Design review of an antibody Fv against the Bacteroidota Rho-binding antiterminator

Target, the Rho-binding antiterminator (possibly one domain of it): MKREPYHPISCDFHSELELLAMRGTACEIVYLDEKDQTRTITDQIADLYTRRKEEFLLLRNGLTIRLDRLVSVNGMALKNYC

Starting Fv, numbered sequentially along each chain: VH: QVQLVQSGAEVKKPGSSVKVSCKASGYDLTDDVIHWVRQAPGQGLEWMGWIHQHSGFTQYNEKFKGRVTITADKSTSTAYMELSSLRSEDTAVYYCARMTDYSGYWGQGTTVTVSS VL: DIQMTQSPSSLSASVGDRVTITCKASQNIGDYLAWYQQKPGKAPKSLISSGSSLQSGVPSRFSGSGSGTDFTLTISSLQPEDFATYFCQQNYSQPYTFGQGTKVEIK

A model of the two together, with the target as the first chain:
């Protein structure tokens, strides 16, 4: 699988993810998987972390998603945060 | 090539503890979640929990009532599963596994026998 | 807990046969279902994730379908190396539970 360069998401969107993680409530997450297919899952954000200058979220089901692969969280689309 | 190599078989008495190791080779797995799954003789598979090695975050199957502790040593790329207060029904093969949407790797399994 | 029920528990088939194994979840799990193959004395091998996504290195004769509660693993033309036990697993909600297994035996 080819690996695309990481593009940081907006600080405002990252802050929204931090708030969701602190609340511990399930949120609807839409993201692009490793095959560029859109996936939807409802789960709690267990952690937000940085590795090798890339930012990720960890879901309680153990799934990790690079933040620039997110499409929306609870209907809040990433592209709306410039 | 990615491999998960587990510690060797163990024979334990009821009431004791066992700690199984799972060492990654071929690349650094600290970005991945490592699951622990067991299989009693002639039985199906039972999920025990997972650890995200980089952050140290864990999740456990509540069935084990806090008897299971999953840890990791990032410096050695090794995850550990410790099961305490062993009972005869804990006799099983214990597996570590990396499970992703694209690829999955399983350790060879560690047989734990609990007998008096 | 989400119960996963596989059918059949065992089957006998010949090389070249089309084999179908079903898995039913006790509640809607979307497409958060994986399939595994296990041979005696060996660790499980991941076959399919997310209901239908073929894992790296798995032959194309394996396919998965379904969503919600009803899922199917299909082997289009059974090969000698496919005689094994197959498990489904849901990864929708903890604890992640497995089906009881389906043993595929040579006829």
């Amino acid at each position: 699988m080819k690996r695309e360069p990481y593009h940081p998401i907006s600080c405002d969107f990252h802050s929204e993810l931090e708030l969701l993680a602190m609340r511990g409530t399930a949120c609807e997450i839409v993201y692009l998987d490793e095959k560029d297919q859109t996936r939807t899952i409802t789960d709690q954000i267990a952690d937000l972390y940085t590795r090798r200058k890339e930012e990720f979220l960890l879901l309680r089901n153990g799934l990790t998603i690079r933040l620039d692969r997110l499409v929306s969280v609870n209907g809040m689309a990433l592209k709306n945060y410039c | 090539q990615v491999q998960l190599v587990q510690s060797g078989a163990e024979v334990k008495k009821p009431g004791s503890s066992v700690k199984v190791s799972c060492k990654a080779s071929g690349y650094d797995l600290t970005d991945d979640v490592i699951h622990w799954v067991r299989q009693a003789p002639g039985q199906g598979l039972e999920w025990m929990g997972w650890i995200h090695q980089h952050s140290g975050f864990t999740q456990y199957n509540e069935k084990f009532k806090g008897r299971v502790t999953i840890t990791a040593d990032k410096s050695t790329s090794t995850a550990y599963m410790e099961l305490s207060s062993l009972r005869s029904e804990d006799t099983a093969v214990y597996y570590c596994a990396r499970m992703t949407d694209y690829s999955g790797y399983w350790g060879q399994g560690t047989t734990v026998t609990v007998s008096s | 807990d989400i119960q996963m029920t596989q059918s059949p528990s065992s089957l006998s088939a010949s090389v070249g046969d089309r084999v179908t194994i079903t898995c039913k979840a006790s509640q809607n799990i979307g497409d958060y279902l994986a399939w595994y193959q296990q041979k005696p004395g060996k660790a499980p091998k991941s076959l399919i994730s997310s209901g239908s996504s073929l894992q790296s290195g798995v032959p194309s004769r394996f396919s998965g379908s379904g969503s919600g509660t009803d899922f199917t693993l299909t082997i289009s033309s059974l090969q000698p190396e496919d005689f094994a036990t197959y498990f489904c697993q849901q990864n929708y909600s903890q604890p992640y539970t497995f089906g009881q297994g389906t043993k595929v035996e040579i006829k």

All structures and binding outcomes described here were predicted from models of the complex, and none was measured.

The first trial made heavy-chain Val33Leu, where the valine rested against target Gly62. The edit was expected to make little difference, and the starting design remained the current lead. Leucine met the same glycine, so its extra length found no new partner, and heavy-chain Trp50 lost its hydrogen bond to the backbone of target Arg60.

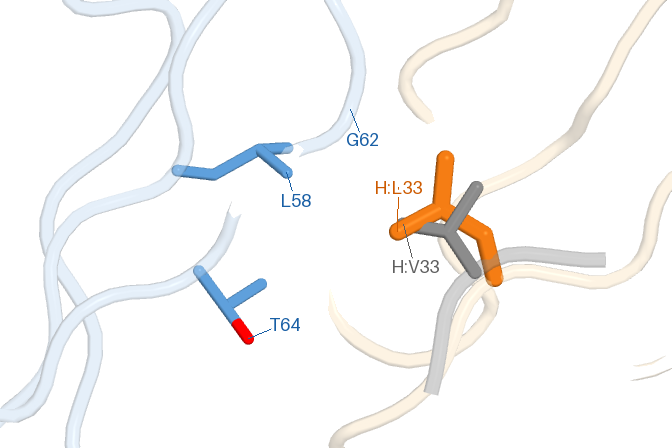
Heavy-chain Val33Leu, with the old side chain in gray, the new one in orange and target Leu58, Gly62 and Thr64 in blue. The close-ups each come from a single predicted structure, whose polar contacts are dashed; some don't hold up in repeat predictions, and the text doesn't count them.

Trial 2 combined heavy-chain His54Phe/Tyr102Ala. The histidine lay against target Tyr49 and Arg51 and hydrogen-bonded to the Thr50 backbone, while the tyrosine touched target Glu34. Predicted binding stayed level, and the pair was dropped. Phenylalanine covered the same target residues without the hydrogen bond, and alanine still reached Glu34.

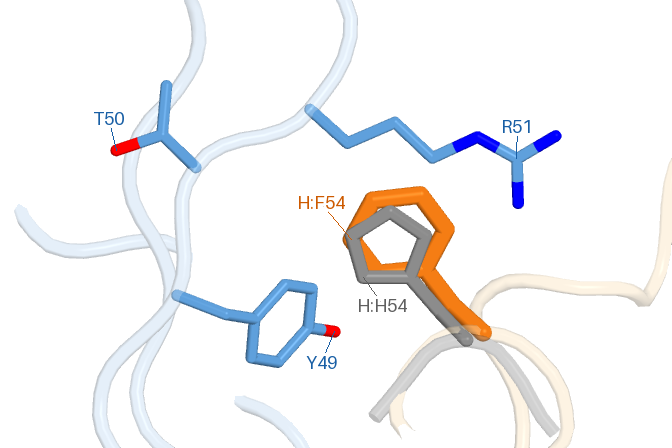
Heavy-chain His54Phe beside target Tyr49, Thr50 and Arg51.

Trial 3 made heavy-chain His54Phe/Ser55Thr, replacing that histidine along with a serine that only grazed target Asp47 and Leu58. This pair was expected to help and became the current lead. Both new side chains packed against target Tyr49, Phe54 also met Arg51, and heavy-chain Asp101 gained a salt bridge to target Arg39. A phenyl ring and an added methyl group plausibly made a better nonpolar cover for Tyr49, although neither edit was tested alone.

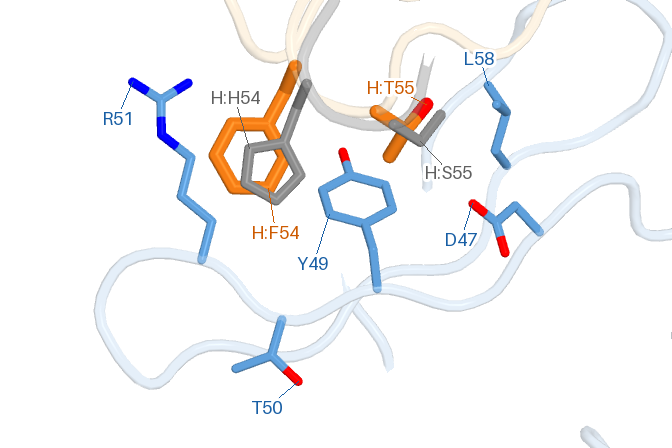
Heavy-chain His54Phe/Ser55Thr with target Asp47, Tyr49, Thr50, Arg51 and Leu58.

In trial 4, heavy-chain Thr30Ser changed a residue that both touched and hydrogen-bonded to target Arg51. No real change in binding was expected, so threonine stayed. Serine kept the hydrogen bond and gave up the packing, suggesting that the methyl group contributed little.

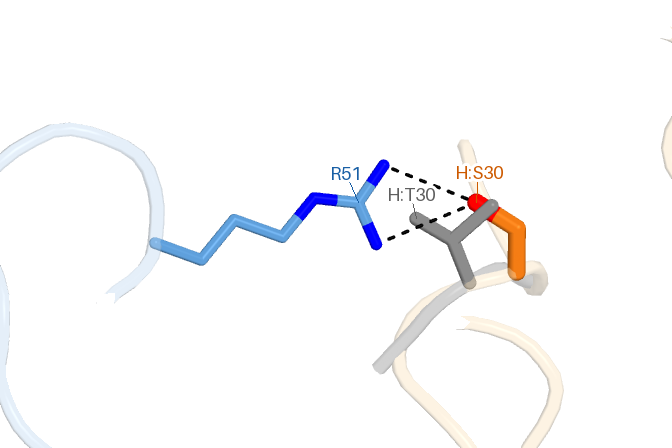
Heavy-chain Thr30Ser near target Arg51.

Trial 5 returned to the valine against target Gly62 with heavy-chain Val33Pro. The prediction was about even, and the edit was set aside. Proline preserved the contact, though heavy-chain Asp101 and Tyr102 lost their respective bonds to target Arg39 and Asp33. The spot over Gly62 seemed to accept several nonpolar shapes.

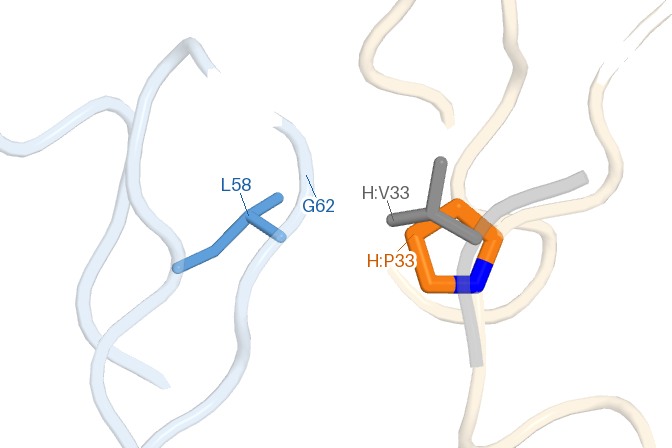
Heavy-chain Val33Pro with target Leu58 and Gly62.

Trial 6 made light-chain Gln94Val, where the glutamine hydrogen-bonded to the backbone of target Arg60. The edit was expected to help greatly and joined the current lead. Valine packed against target Arg60 and Asn61. Nearby, heavy-chain Phe57 and Gln59 gained packing against target Asp47 and Arg60, respectively. Light-chain Tyr32 gained a hydrogen bond to target Tyr31, while light-chain Tyr96 lost one to the Arg60 backbone. A compact, branched side chain probably fitted this target loop better than a flexible amide, letting the surrounding interface settle closer.

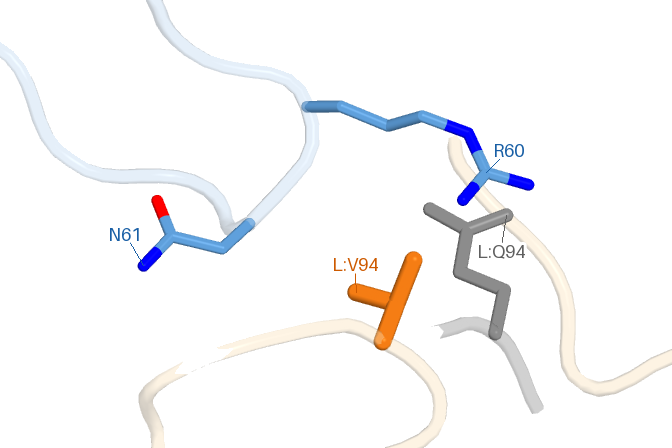
Light-chain Gln94Val beside target Arg60 and Asn61.

Heavy-chain Asp28Glu/Phe57Tyr followed in trial 7. The aspartate formed a salt bridge with target Arg52, and the phenylalanine lay across target Ala46, Asp47 and Leu58. The pair was expected neither to help nor to hurt, and was not kept. Glutamate found no stable partner, and tyrosine retained only Ala46 and Leu58, so the Arg52 salt bridge appeared dispensable.

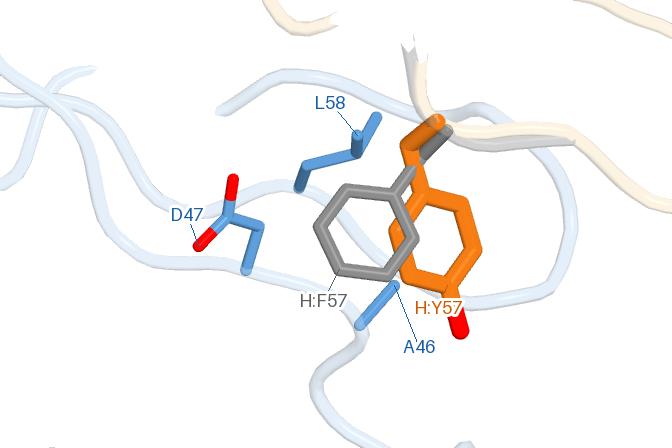
Heavy-chain Phe57Tyr with target Ala46, Asp47 and Leu58.

Trial 8 joined heavy-chain Phe57Tyr to light-chain Tyr32Glu. The light-chain tyrosine lay along target Arg39, Thr40 and Ile41, hydrogen-bonding to Tyr31 and the Thr40 backbone. Together the edits were expected to hurt badly, and both were discarded. Glu32 merely brushed target Ile41 and Asn61. Tyr57 gained a hydrogen bond to target Arg60, but heavy-chain Gln59 let go of that arginine and light-chain Asn91 lost its backbone bond to target Asn61. Since Phe57Tyr had been tolerated in trial 7, loss of the light-chain ring was the likelier cause.

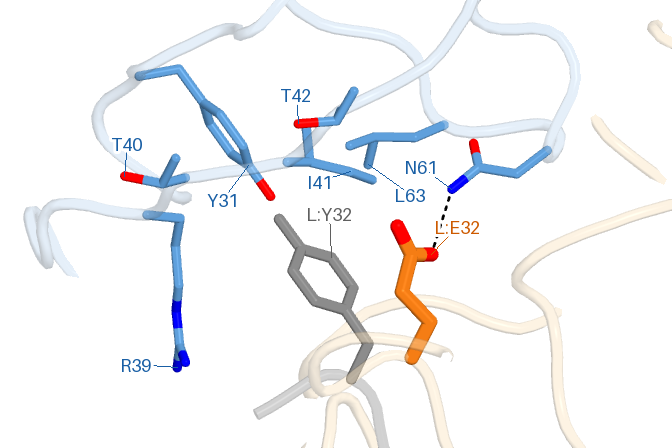
Light-chain Tyr32Glu among target Tyr31, Arg39, Thr40, Ile41 and Asn61.

Trial 9 changed that same tyrosine on the target's Arg39 to Ile41 strand, using light-chain Tyr32Asp alone. This was expected to hurt severely, and the current lead stood. Aspartate scarcely reached target Ile41, and the binder's links to target Asp47, Arg39 and Asn61 from other positions also thinned. Neither acid had paired with the nearby Arg39. The site evidently needed a broad ring that could cover the strand while supplying hydrogen bonds.

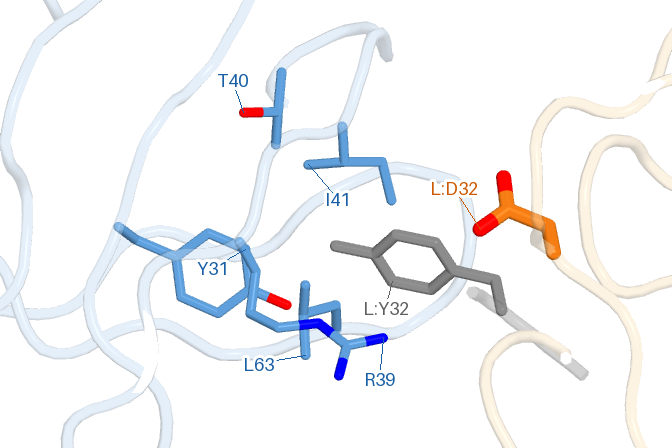
Light-chain Tyr32Asp with target Tyr31, Arg39, Thr40 and Ile41.

Trial 10 made heavy-chain Tyr102Asn, replacing a ring that hydrogen-bonded to target Asp33 and rested on Asp33, Glu34 and Lys35. Predicted binding hardly moved, and tyrosine was retained. Asparagine made no lasting contact. As the alanine in trial 2 had also suggested, touching this charged, probably well-solvated patch seemed to be worth little.

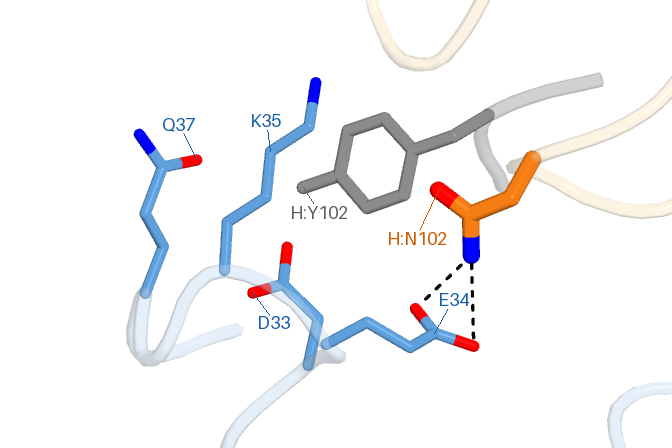
Heavy-chain Tyr102Asn near target Asp33, Glu34, Lys35 and Gln37.

Heavy-chain Asp31Trp, in trial 11, replaced a salt-bridge partner of target Arg51. The expected effect was neutral, leaving the current lead unchanged. Tryptophan packed against the same arginine, perhaps making up for the lost charge pair with its broad face.

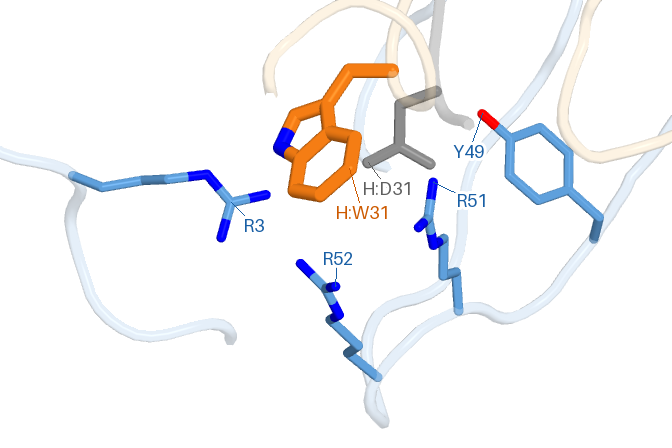
Heavy-chain Asp31Trp with target Arg3, Tyr49, Arg51 and Arg52.

Trial 12 made heavy-chain Gln59Tyr, where glutamine packed against and hydrogen-bonded to target Arg60. It was not expected to help or hurt, and was left out. Tyrosine reproduced both interactions, which probably explained the tie.

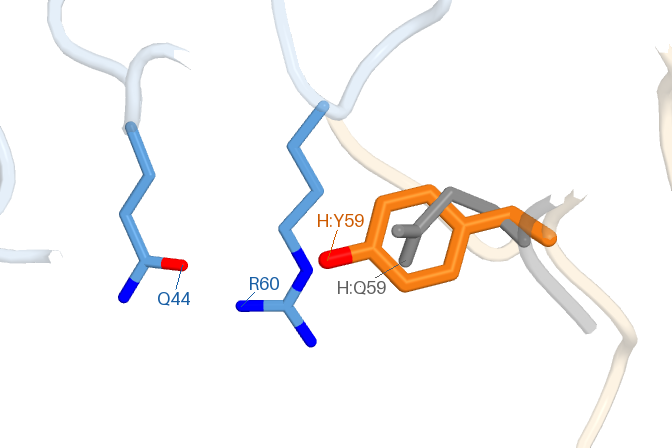
Heavy-chain Gln59Tyr near target Gln44 and Arg60.

Trial 13 paired heavy-chain Phe57Val with light-chain Gly30Asn. The phenylalanine covered target Ala46, Asp47 and Leu58, and the glycine had no stable contact. The combination was expected to help, and both edits entered the current lead. Valine kept Asp47 and Leu58, while asparagine hydrogen-bonded to the backbone of target Thr40. An amide suits an exposed strand backbone, and a smaller hydrophobe apparently sufficed over Leu58, but their separate contributions remained unknown.

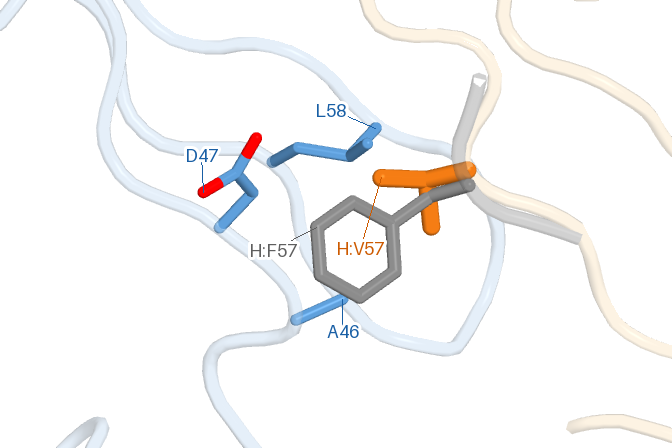
Heavy-chain Phe57Val with target Ala46, Asp47 and Leu58.

Trial 14 combined heavy-chain Thr30Ile with light-chain Asn91Asp. By now the threonine only skimmed target Arg51 and Arg52, and the asparagine bonded through its backbone to target Asn61. Binding was expected to be much the same, so neither was adopted. Isoleucine packed against Arg51, and aspartate kept the backbone bond, which needs no particular side chain. Heavy-chain Asp101 and Tyr102 lost contacts with target Tyr31 and Asp33, possibly offsetting any gain.

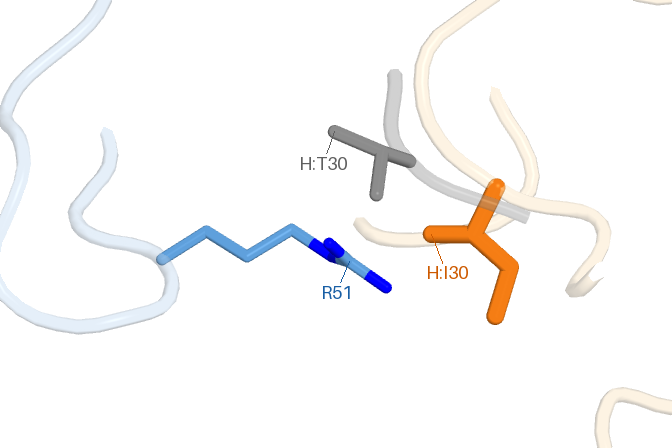
Heavy-chain Thr30Ile beside target Arg51, with the old binder laid onto the new pose.

In trial 15, light-chain Gly51Ala/Asn91Asp changed a glycine with no stable target contact and the same backbone partner of target Asn61. The prediction showed no appreciable shift, and the current lead was kept. Alanine reached nothing, and the backbone bond again survived.

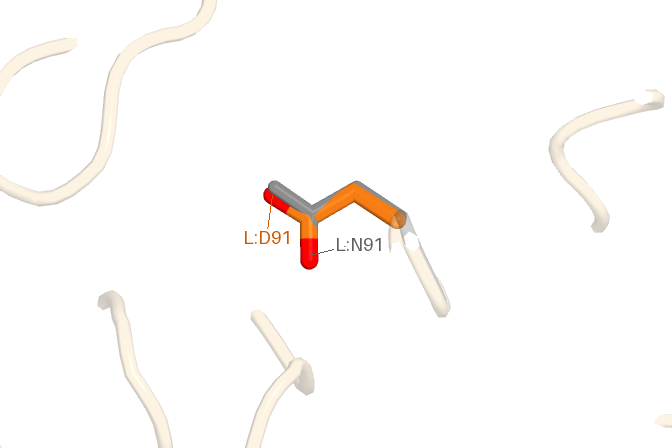
Light-chain Asn91Asp, with no target residue close enough to be drawn.

Trial 16 put heavy-chain Thr30Ile, at the fringe of target Arg51 and Arg52, together with light-chain Gly51Ala, which lay off the contact surface. Expected to leave binding about where it was, the pair went no further. Isoleucine again met Arg51, and alanine stayed clear of the target. Heavy-chain Asp101 and Tyr102 lost their hydrogen bonds to target Tyr31 and Asp33, but Asp101 also escaped the like charge of Asp33, so the effects may have cancelled.

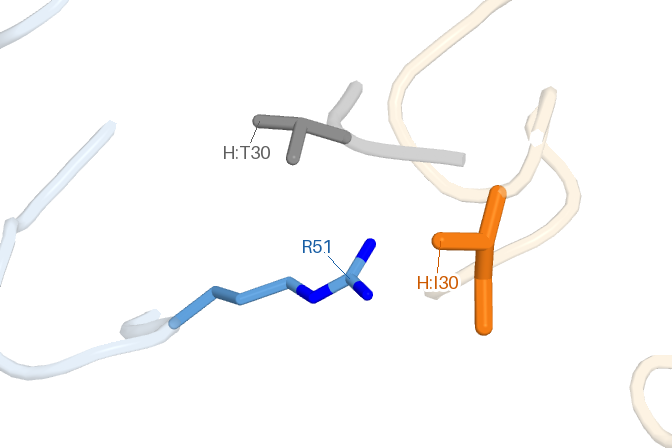
Heavy-chain Thr30Ile near target Arg51, with the old binder laid onto the new pose.

Trial 17 made light-chain Leu33Val, at a position with no persistent target contact. No meaningful effect was expected, and leucine stayed. Valine did not engage the target either, despite being next to light-chain Tyr32.

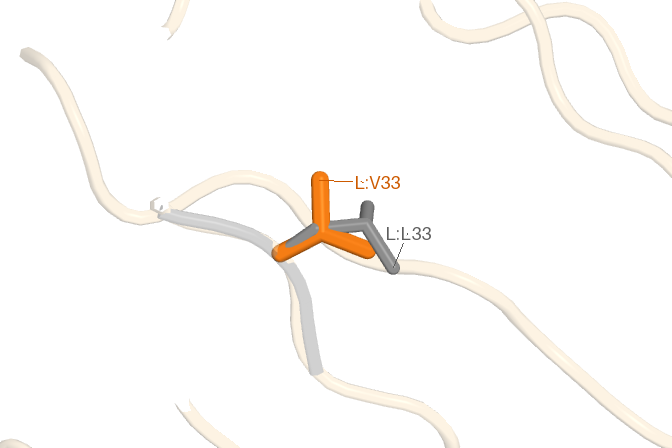
Light-chain Leu33Val, with no target residue close enough to be drawn.

Trial 18 made heavy-chain Gln53Val/Met99Leu, changing residues that had no regular contact with the target. The predicted outcome was a tie, and the pair was dropped. Neither replacement reached the target, which likely left the interface as it had been.

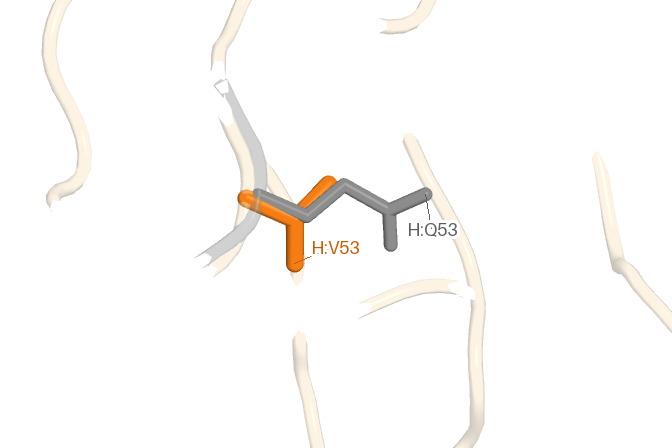
Heavy-chain Gln53Val, with no target residue close enough to be drawn.

The best design was the one from trial 13, carrying heavy-chain His54Phe/Ser55Thr/Phe57Val and light-chain Gly30Asn/Gln94Val. It was predicted to bind far better than the start, with a confidently modelled interface.

Final Fv: VH: QVQLVQSGAEVKKPGSSVKVSCKASGYDLTDDVIHWVRQAPGQGLEWMGWIHQFTGVTQYNEKFKGRVTITADKSTSTAYMELSSLRSEDTAVYYCARMTDYSGYWGQGTTVTVSS VL: DIQMTQSPSSLSASVGDRVTITCKASQNINDYLAWYQQKPGKAPKSLISSGSSLQSGVPSRFSGSGSGTDFTLTISSLQPEDFATYFCQQNYSVPYTFGQGTKVEIK

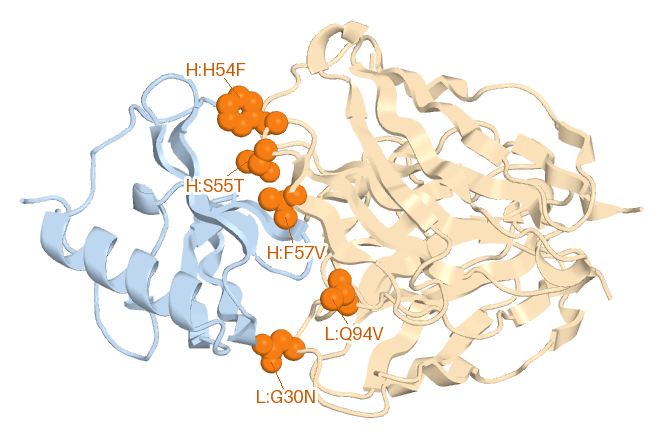
The final complex, with the target in pale blue, the binder in pale orange and the side chains that differ from the start as orange spheres.

The predictions favored a binder that gripped the target's Arg39 to Ile41 strand, its Arg60 to Gly62 turn and its Tyr49 and Leu58 patch. On the strand, they favored tyrosine at light-chain 32, with an acid there the clearest thing to avoid. Asparagine at light-chain 30 bonded to the same strand as part of a favorable pair. At the turn, they favored compact, nonpolar valine over glutamine at light-chain 94, beside a heavy-chain 59 able to pack and hydrogen-bond with target Arg60. Over the patch, they favored phenylalanine with threonine at heavy-chain 54 and 55, and accepted valine at 57, all judged only in pairs.

Heavy-chain Trp50 and His52 and light-chain Tyr92 and Tyr96 also lined these surfaces, and light-chain Asp31 and Ser50 and heavy-chain Asp101 held target Arg39. None was edited, so their importance rested on the models alone. The predictions showed little preference among the residues tried at heavy-chain 28, 30, 31, 33 and 102 or light-chain 91, and no reward for edits that stayed out of the target's reach.